Side-chain changes in a minibinder against a RelE/ParE family toxin

The target is a bacterial RelE/ParE family toxin from a type II toxin-antitoxin system.

Target sequence: MAWTIDDSQPRILYNKDKHVAVTASAMSKYHEWRREIVRGTDPKNAADKVGDMHYEQLGGKHKGIYTIRLSQEHRVAFTINSTLQQVSVISIGGHFPPG

Starting binder sequence: SAIAILLDDNKSDKERAKAALKIADEYPLKLNKDGEVEFDEKLLKEKGVTEKEARKAMEKGIKNAIYHLIYFLAVAENQ

Modelled complex:
């Protein structure tokens, strides 16, 4: 059973007076991770294959939200439905929670 | 359409990069030296479109695809 990823409606967190906050290099790393999931890999093993993504689950009121690091400035936040094996991307860029 | 090709995971990176170039010409976008997408002011002037009008059109048409566009424009520039 293959994993899937839904990034159809992410929130763009890093938007300081521009419509796009992330860079091509950050998005290259995101696409490496995304591609592994599209190929059927779970999000944690996908992050391990790409390397240096700092896969973690948040705590407290954000329990159930996961992050990976694209660069010092940019993260991807997502949720996981293990029964459906689906990653749902919440945001691309900036830190989560914003702050 | 070029947007459909850009978002199609079954298309090659080369095909999606070619679609990205078409989209960038339509929405007069370019990658700046920092790797961010911005409006091509020269093309906006040639088309007689203000940045405000172009931003509104982009937000309506490609806002949720823009981060894929960033990647595939970079792919195109490296070919």
């Amino acid at each position: 059973m293959a994993w899937t990823i839904d990034d159809s409606q992410p929130r763009i967190l890093y938007n300081k007076d521009k419509h796009v906050a992330v860079t091509a290099s950050a998005m290259s790393k995101y696409h490496e991770w995304r591609r592994e999931i599209v190929r059927g890999t779970d999000p944690k093993n996908a992050a391990d294959k790409v390397g240096d993504m700092h896969y973690e689950q948040l705590g407290g009121k954000h329990k159930g939200i996961y992050t990976i690091r694209l660069s010092q400035e940019h993260r991807v936040a997502f949720t996981i439905n293990s029964t459906l094996q689906q990653v749902s991307v919440i945001s691309i860029g900036g830190h989560f929670p914003p702050g | 359409s070029a947007i459909a090709i850009l978002l199609d995971d079954n298309k090659s990176d080369k095909e999606r990069a070619k679609a990205a170039l078409k989209i960038a010409d339509e929405y007069p976008l370019k990658l700046n030296k920092d790797g961010e997408v911005e409006f091509d002011e020269k093309l906006l002037k040639e088309k007689g479109v203000t940045e405000k009008e172009a931003r509104k059109a982009m937000e309506k048409g490609i806002k949720n695809a823009i981060y894929h566009l960033i990647y595939f424009l970079a792919v195109a520039e490296n070919q």

Every structure and binding outcome here is a computed prediction, and none is an experimental measurement.

Round 1 tries D13L in the binder's second helix, where D13 forms a salt bridge with target R35. My guess from the prediction is that D13L greatly weakens binding relative to the starting design. The variant has no reliable placement on the target. Leucine cannot pair with arginine's positive charge, which may account for the loss.

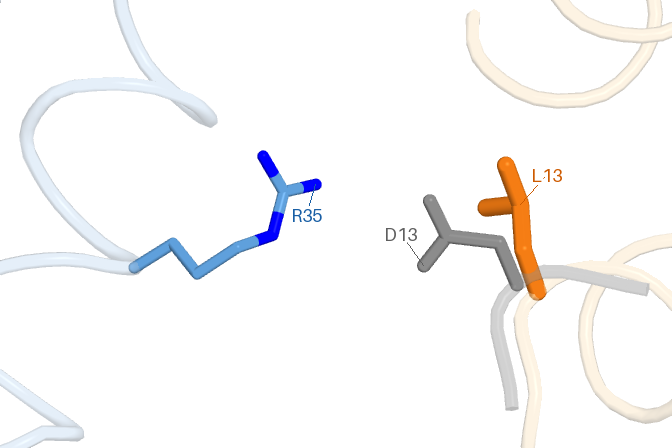
D13L overlaid on the earlier design's pose near target R35, with the old side chain gray, the new one orange and the target blue. Here and below, any dashes link polar atoms that lie close in one sampled model; some don't hold up in repeat predictions, and the text doesn't count them.

Round 2 makes N64R in the binder's fourth helix, where N64 only grazes target loop residues S8, Q9 and P10. According to the prediction, N64R makes the binder better at holding the target, and this variant becomes the running best. R64 lightly touches target D7, S8 and P10, while binder K63 now rests against target I12. Attraction to the acidic D7 may help, as may the neighbor's added packing.

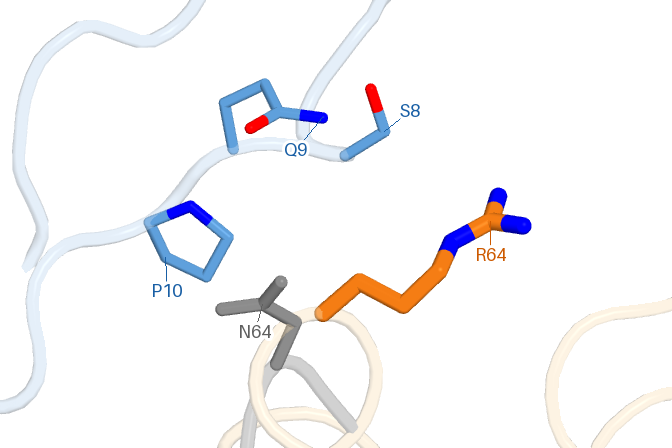
N64R beside target S8, Q9 and P10.

Round 3 introduces Y67E in the same helix. Binder Y67 nestles among target P10, I12, V22, M27 and I92 and hydrogen-bonds to the backbone of target R11 and L13. With Y67E on the binder, predicted binding is far down against the running best. No dependable pose emerges. A short, charged glutamate is probably a poor match for these largely nonpolar surroundings, since burying a charge means stripping away its water.

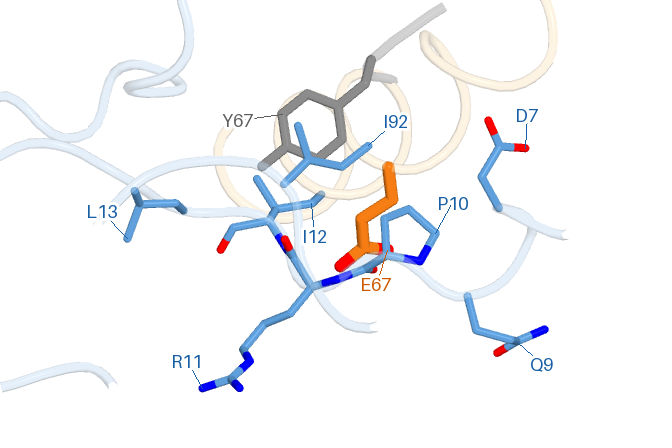
Y67E overlaid on the earlier pose, with target residues including P10, R11, I12, L13 and I92.

Round 4 tests K22E, a charge reversal in the binder's second helix at a residue with no consistent target contact. Predicted affinity after K22E is sharply reduced. The binder's placement becomes uncertain, and the contacts do not explain why. An effect on its own fold or overall charge is possible.

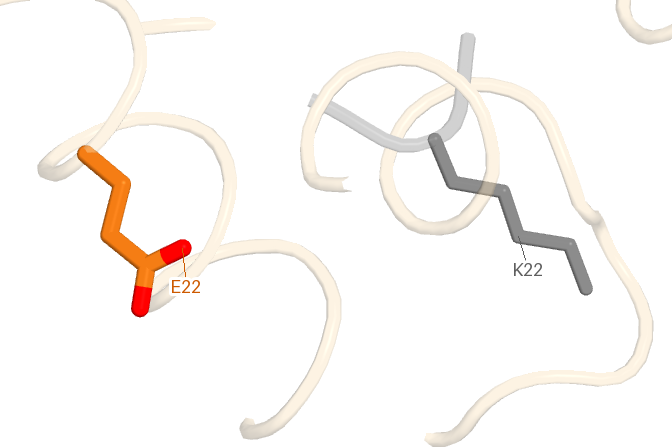
K22E, with no target residue near enough to be drawn.

Round 5 makes Y71E in the binder's fourth helix, where Y71 lies against target helix residues M27, S28 and H31. My reading of the prediction is that Y71E weakens binding severely. The variant finds no trustworthy pose. Glutamate probably cannot replace the broad surface that an aromatic ring offers to methionine and histidine.

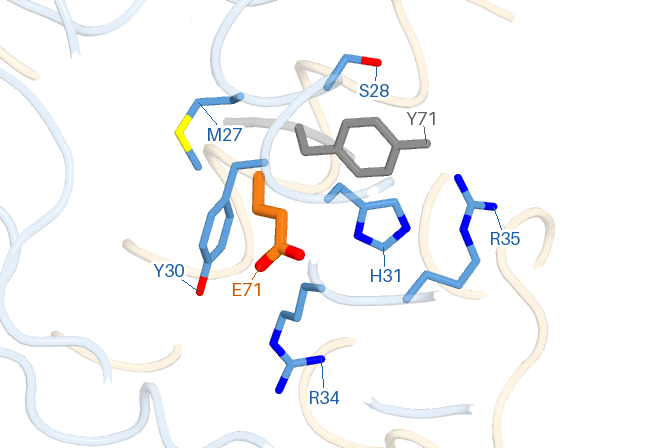
Y71E with target M27, S28, Y30, H31, R34 and R35.

Round 6 tries V37L in the binder's second strand. V37 touches target V20, and their backbones are hydrogen-bonded. According to the prediction, V37L gives the binder a better hold on the target, so it joins N64R in the running best. L37 keeps the same contacts, so they do not explain the gain directly. The longer leucine may simply fit more snugly against V20 while preserving the backbone pairing.

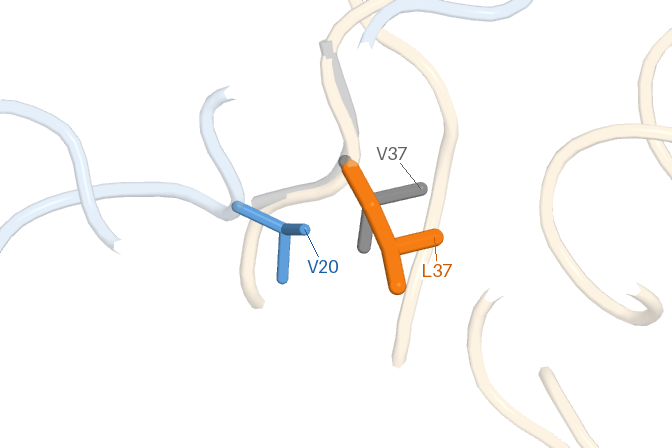
V37L beside target V20.

Round 7 introduces H68F in the binder's fourth helix, where H68 hydrogen-bonds to target D7 and leans on target H31 and R34. H68F on the binder sends predicted binding far below the running best. The complex has no reliable arrangement. Phenylalanine keeps a ring but lacks histidine's hydrogen-bonding nitrogens, so it may leave D7 without a partner or crowd this polar spot.

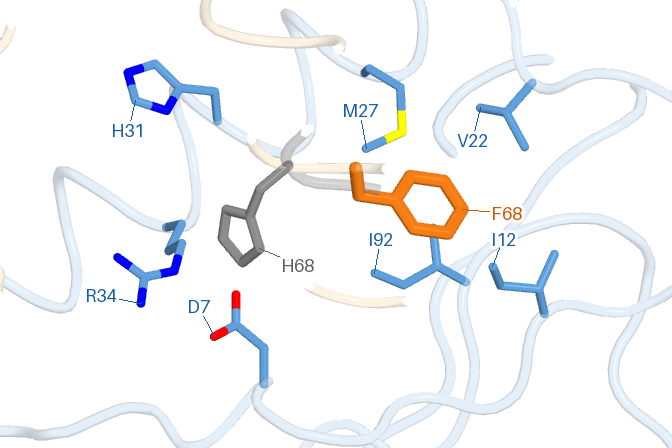
H68F with target residues including D7, M27, H31 and R34.

Round 8 tests R64D, at the fourth-helix arginine that brushes target D7, S8 and P10. Computed affinity after R64D is greatly reduced. No convincing pose remains to inspect. Aspartate might be repelled by target D7, though it also gives up arginine's reach and hydrogen-bond donors.

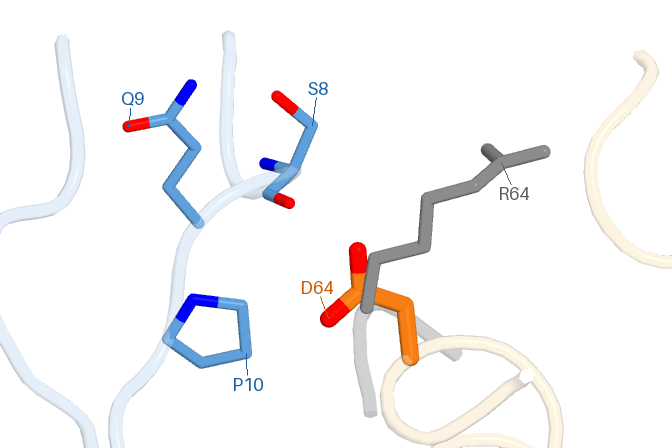
R64D overlaid on the earlier pose near target S8, Q9 and P10.

Round 9 makes Y67I. In the running best, binder Y67 contacts target P10, V22, M27 and I92 and bonds to the backbone of target R11 and L13. Going by the prediction, my guess is that Y67I weakens binding greatly. The binder shifts, and I67 only skims target D7, P10, I12 and I92. Binder L37 loses its backbone bond and packing with target V20, and binder M58 leaves target Y14. Together with Y67E, this suggests that the site needs tyrosine's long ring and hydroxyl group, and that nonpolar character alone is insufficient.

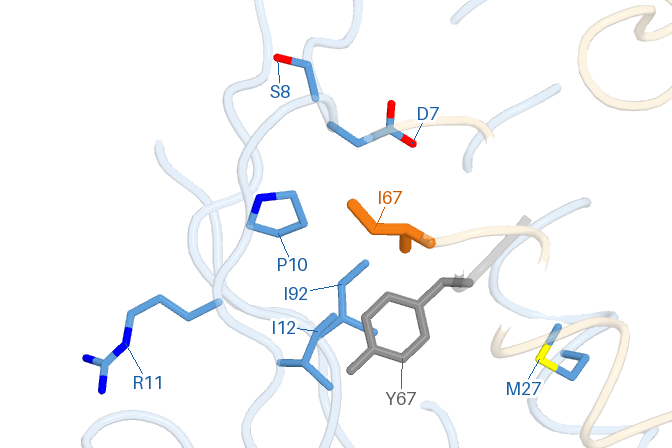
Y67I with target residues including D7, P10, I12, M27 and I92.

Round 10 tries R55W in the binder's fourth helix, where R55 lies against target Y14 and hydrogen-bonds to the backbone of target K18. According to the prediction, R55W makes the binder worse at holding the target. W55 touches both residues, but the hydrogen bond is gone. Binder L37 also loses its backbone bond to target V20, and binder M58 its contact with Y14. The rigid ring may disturb a fit that flexible arginine allows.

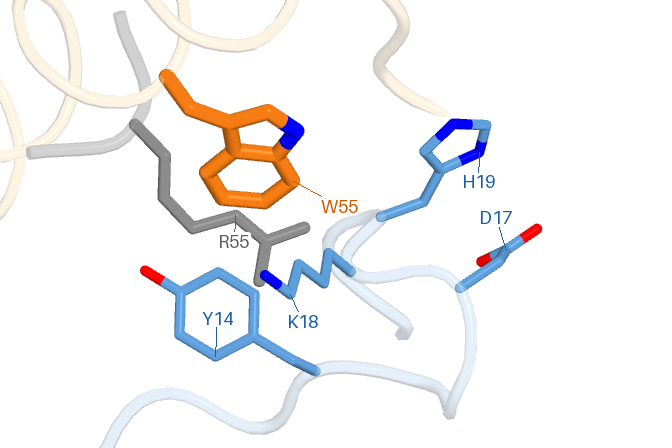
R55W with target Y14, D17, K18 and H19.

Round 11 introduces I70S in the binder's fourth helix, where I70 covers target V20, A24 and M27. With I70S on the binder, modelled binding is far down against the running best. S70 makes only glancing contact with A24 and M27. Small, polar serine probably leaves this hydrophobic patch poorly filled.

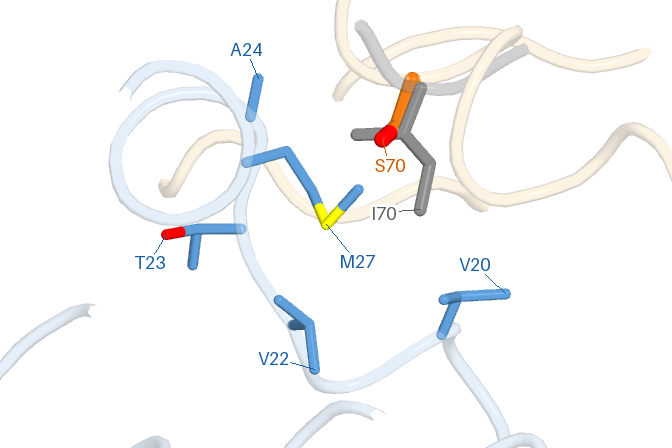
I70S with target V20, V22, T23, A24 and M27.

Round 12 tests D9E in a binder loop, where D9 forms a salt bridge with target R34 and touches target V38. Predicted affinity after D9E is reduced. E9 retains both interactions, so the contacts leave the result unexplained. Perhaps the longer, more flexible side chain costs more to hold in place.

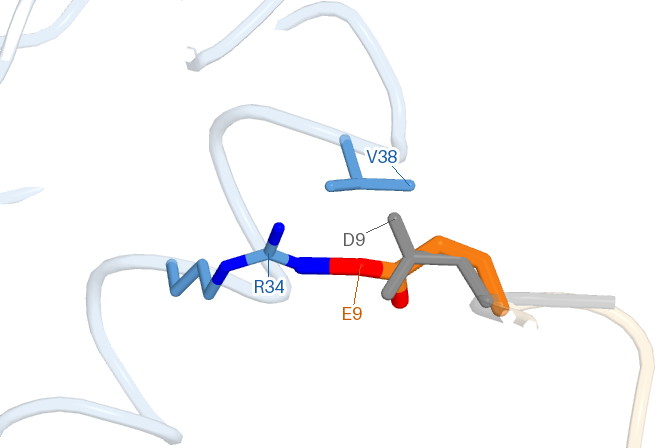
D9E beside target R34 and V38.

Round 13 makes K63I in the binder's fourth helix, where K63 rests on target I12. From the prediction, I expect K63I to weaken binding. I63 still meets I12, but binder L37 loses its packing and backbone bond with target V20, and binder M58 parts from target Y14. A branched side chain may sit less easily here than lysine's slender stem, nudging other contacts apart.

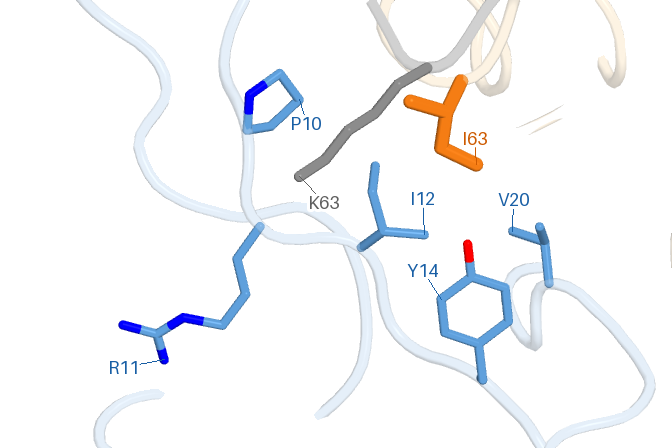
K63I with target P10, R11, I12, Y14 and V20.

Round 14 tries I70F, at the binder isoleucine that sits on target V20, A24 and M27. According to the prediction, I70F makes the binder much worse at holding the target. F70 keeps those partners and also reaches target V22 and T23, while binder L37 no longer packs against V20. The ring may be too bulky for the space. Touching more of the target need not mean fitting it better.

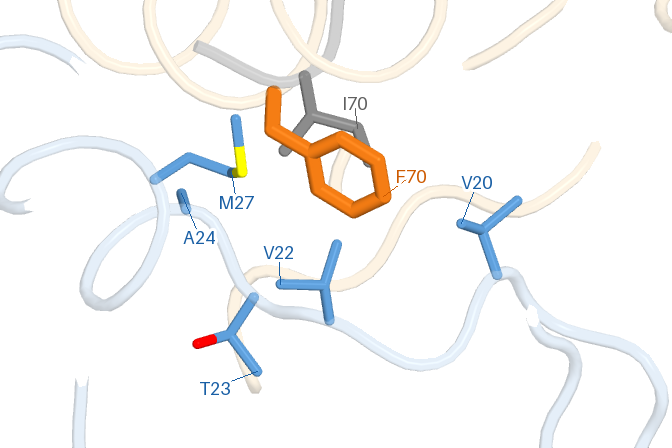
I70F with target V20, V22, T23, A24 and M27.

Round 15 introduces R64K, replacing the binder arginine that lightly meets target D7, S8 and P10. R64K on the binder takes predicted binding far below the running best. K64 grazes target S8 and Q9. Elsewhere, binder E36 gains a salt bridge with target K18, and target H19 gains packing from binder F39 and a hydrogen bond from binder R55. However, binder L37 loses its backbone bond to target V20, and binder M58 loses target Y14. Since asparagine, aspartate and lysine all trail arginine, its reach or flat guanidinium group probably matters beyond positive charge alone.

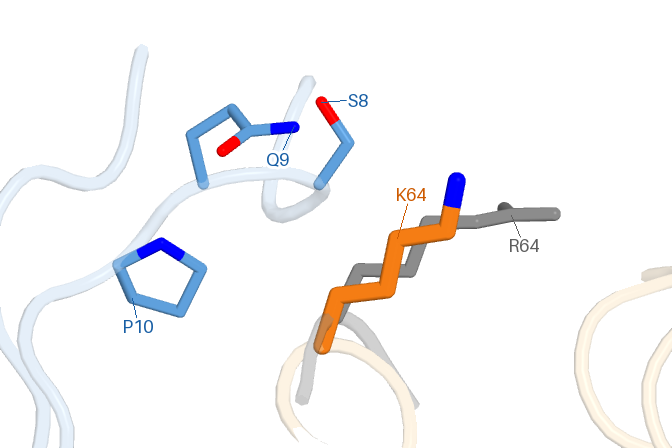
R64K beside target S8, Q9 and P10.

Round 16 tests I70M, again at the binder position facing target V20, A24 and M27. Expected affinity after I70M is greatly reduced. M70 contacts target V20, T23 and M27, binder L31 now touches target A24, and binder L37 loses its backbone bond to V20. With serine, phenylalanine and methionine all faring poorly, the patch seems to favor isoleucine's particular size and branched shape.

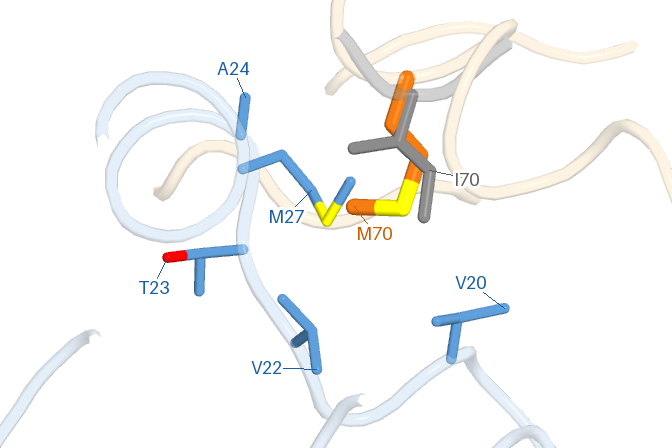
I70M with target V20, V22, T23, A24 and M27.

The best design of the series carries V37L+N64R. It is predicted to bind far better than the starting design, and its interface is modelled with confidence.

Final binder sequence: SAIAILLDDNKSDKERAKAALKIADEYPLKLNKDGELEFDEKLLKEKGVTEKEARKAMEKGIKRAIYHLIYFLAVAENQ

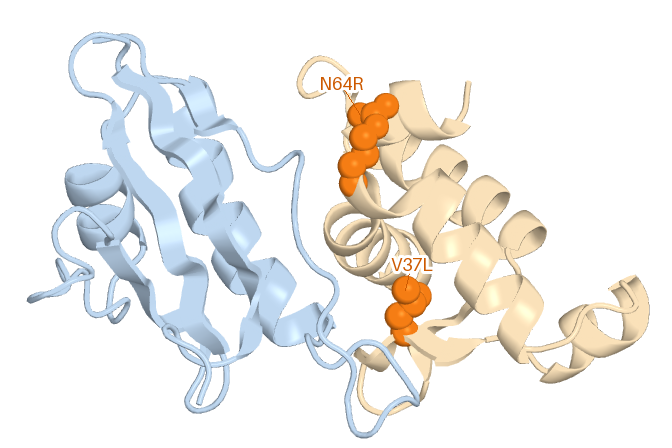
The whole final complex, with the target pale blue, the binder pale orange and the side chains changed by V37L+N64R as orange spheres.

The predictions favor a binder whose fourth helix presents closely fitted side chains to this target. Binder Y67 supplies a ring for the nonpolar site around target P10, V22, M27 and I92, along with hydrogen bonding to the loop backbone. Binder I70 provides a compact, branched shape for target V20, A24 and M27. Binder Y71 lays an aromatic face on the target helix, and binder H68 offers a polar ring to target D7.

Around that core, the predictions prefer leucine at binder position 37, with its backbone paired to target V20, arginine at binder positions 55 and 64, and lysine at 63. They also favor aspartate at binder position 9, opposite target R34. Binder D13 and K22 appear worth keeping, although D13's starting salt bridge is not among the final contacts and K22 has no steady target partner.

The predictions argue against putting acidic residues in place of the interface tyrosines or at binder positions 22 and 64, trading hydrogen-bonding side chains for nonpolar bulk, and reshaping position 70. Even conservative swaps such as D9E and R64K call for care. Several variants predicted to bind less well lose the contact of binder L37 with target V20 or of binder M58 with target Y14, so a mutation is best judged across the whole interface.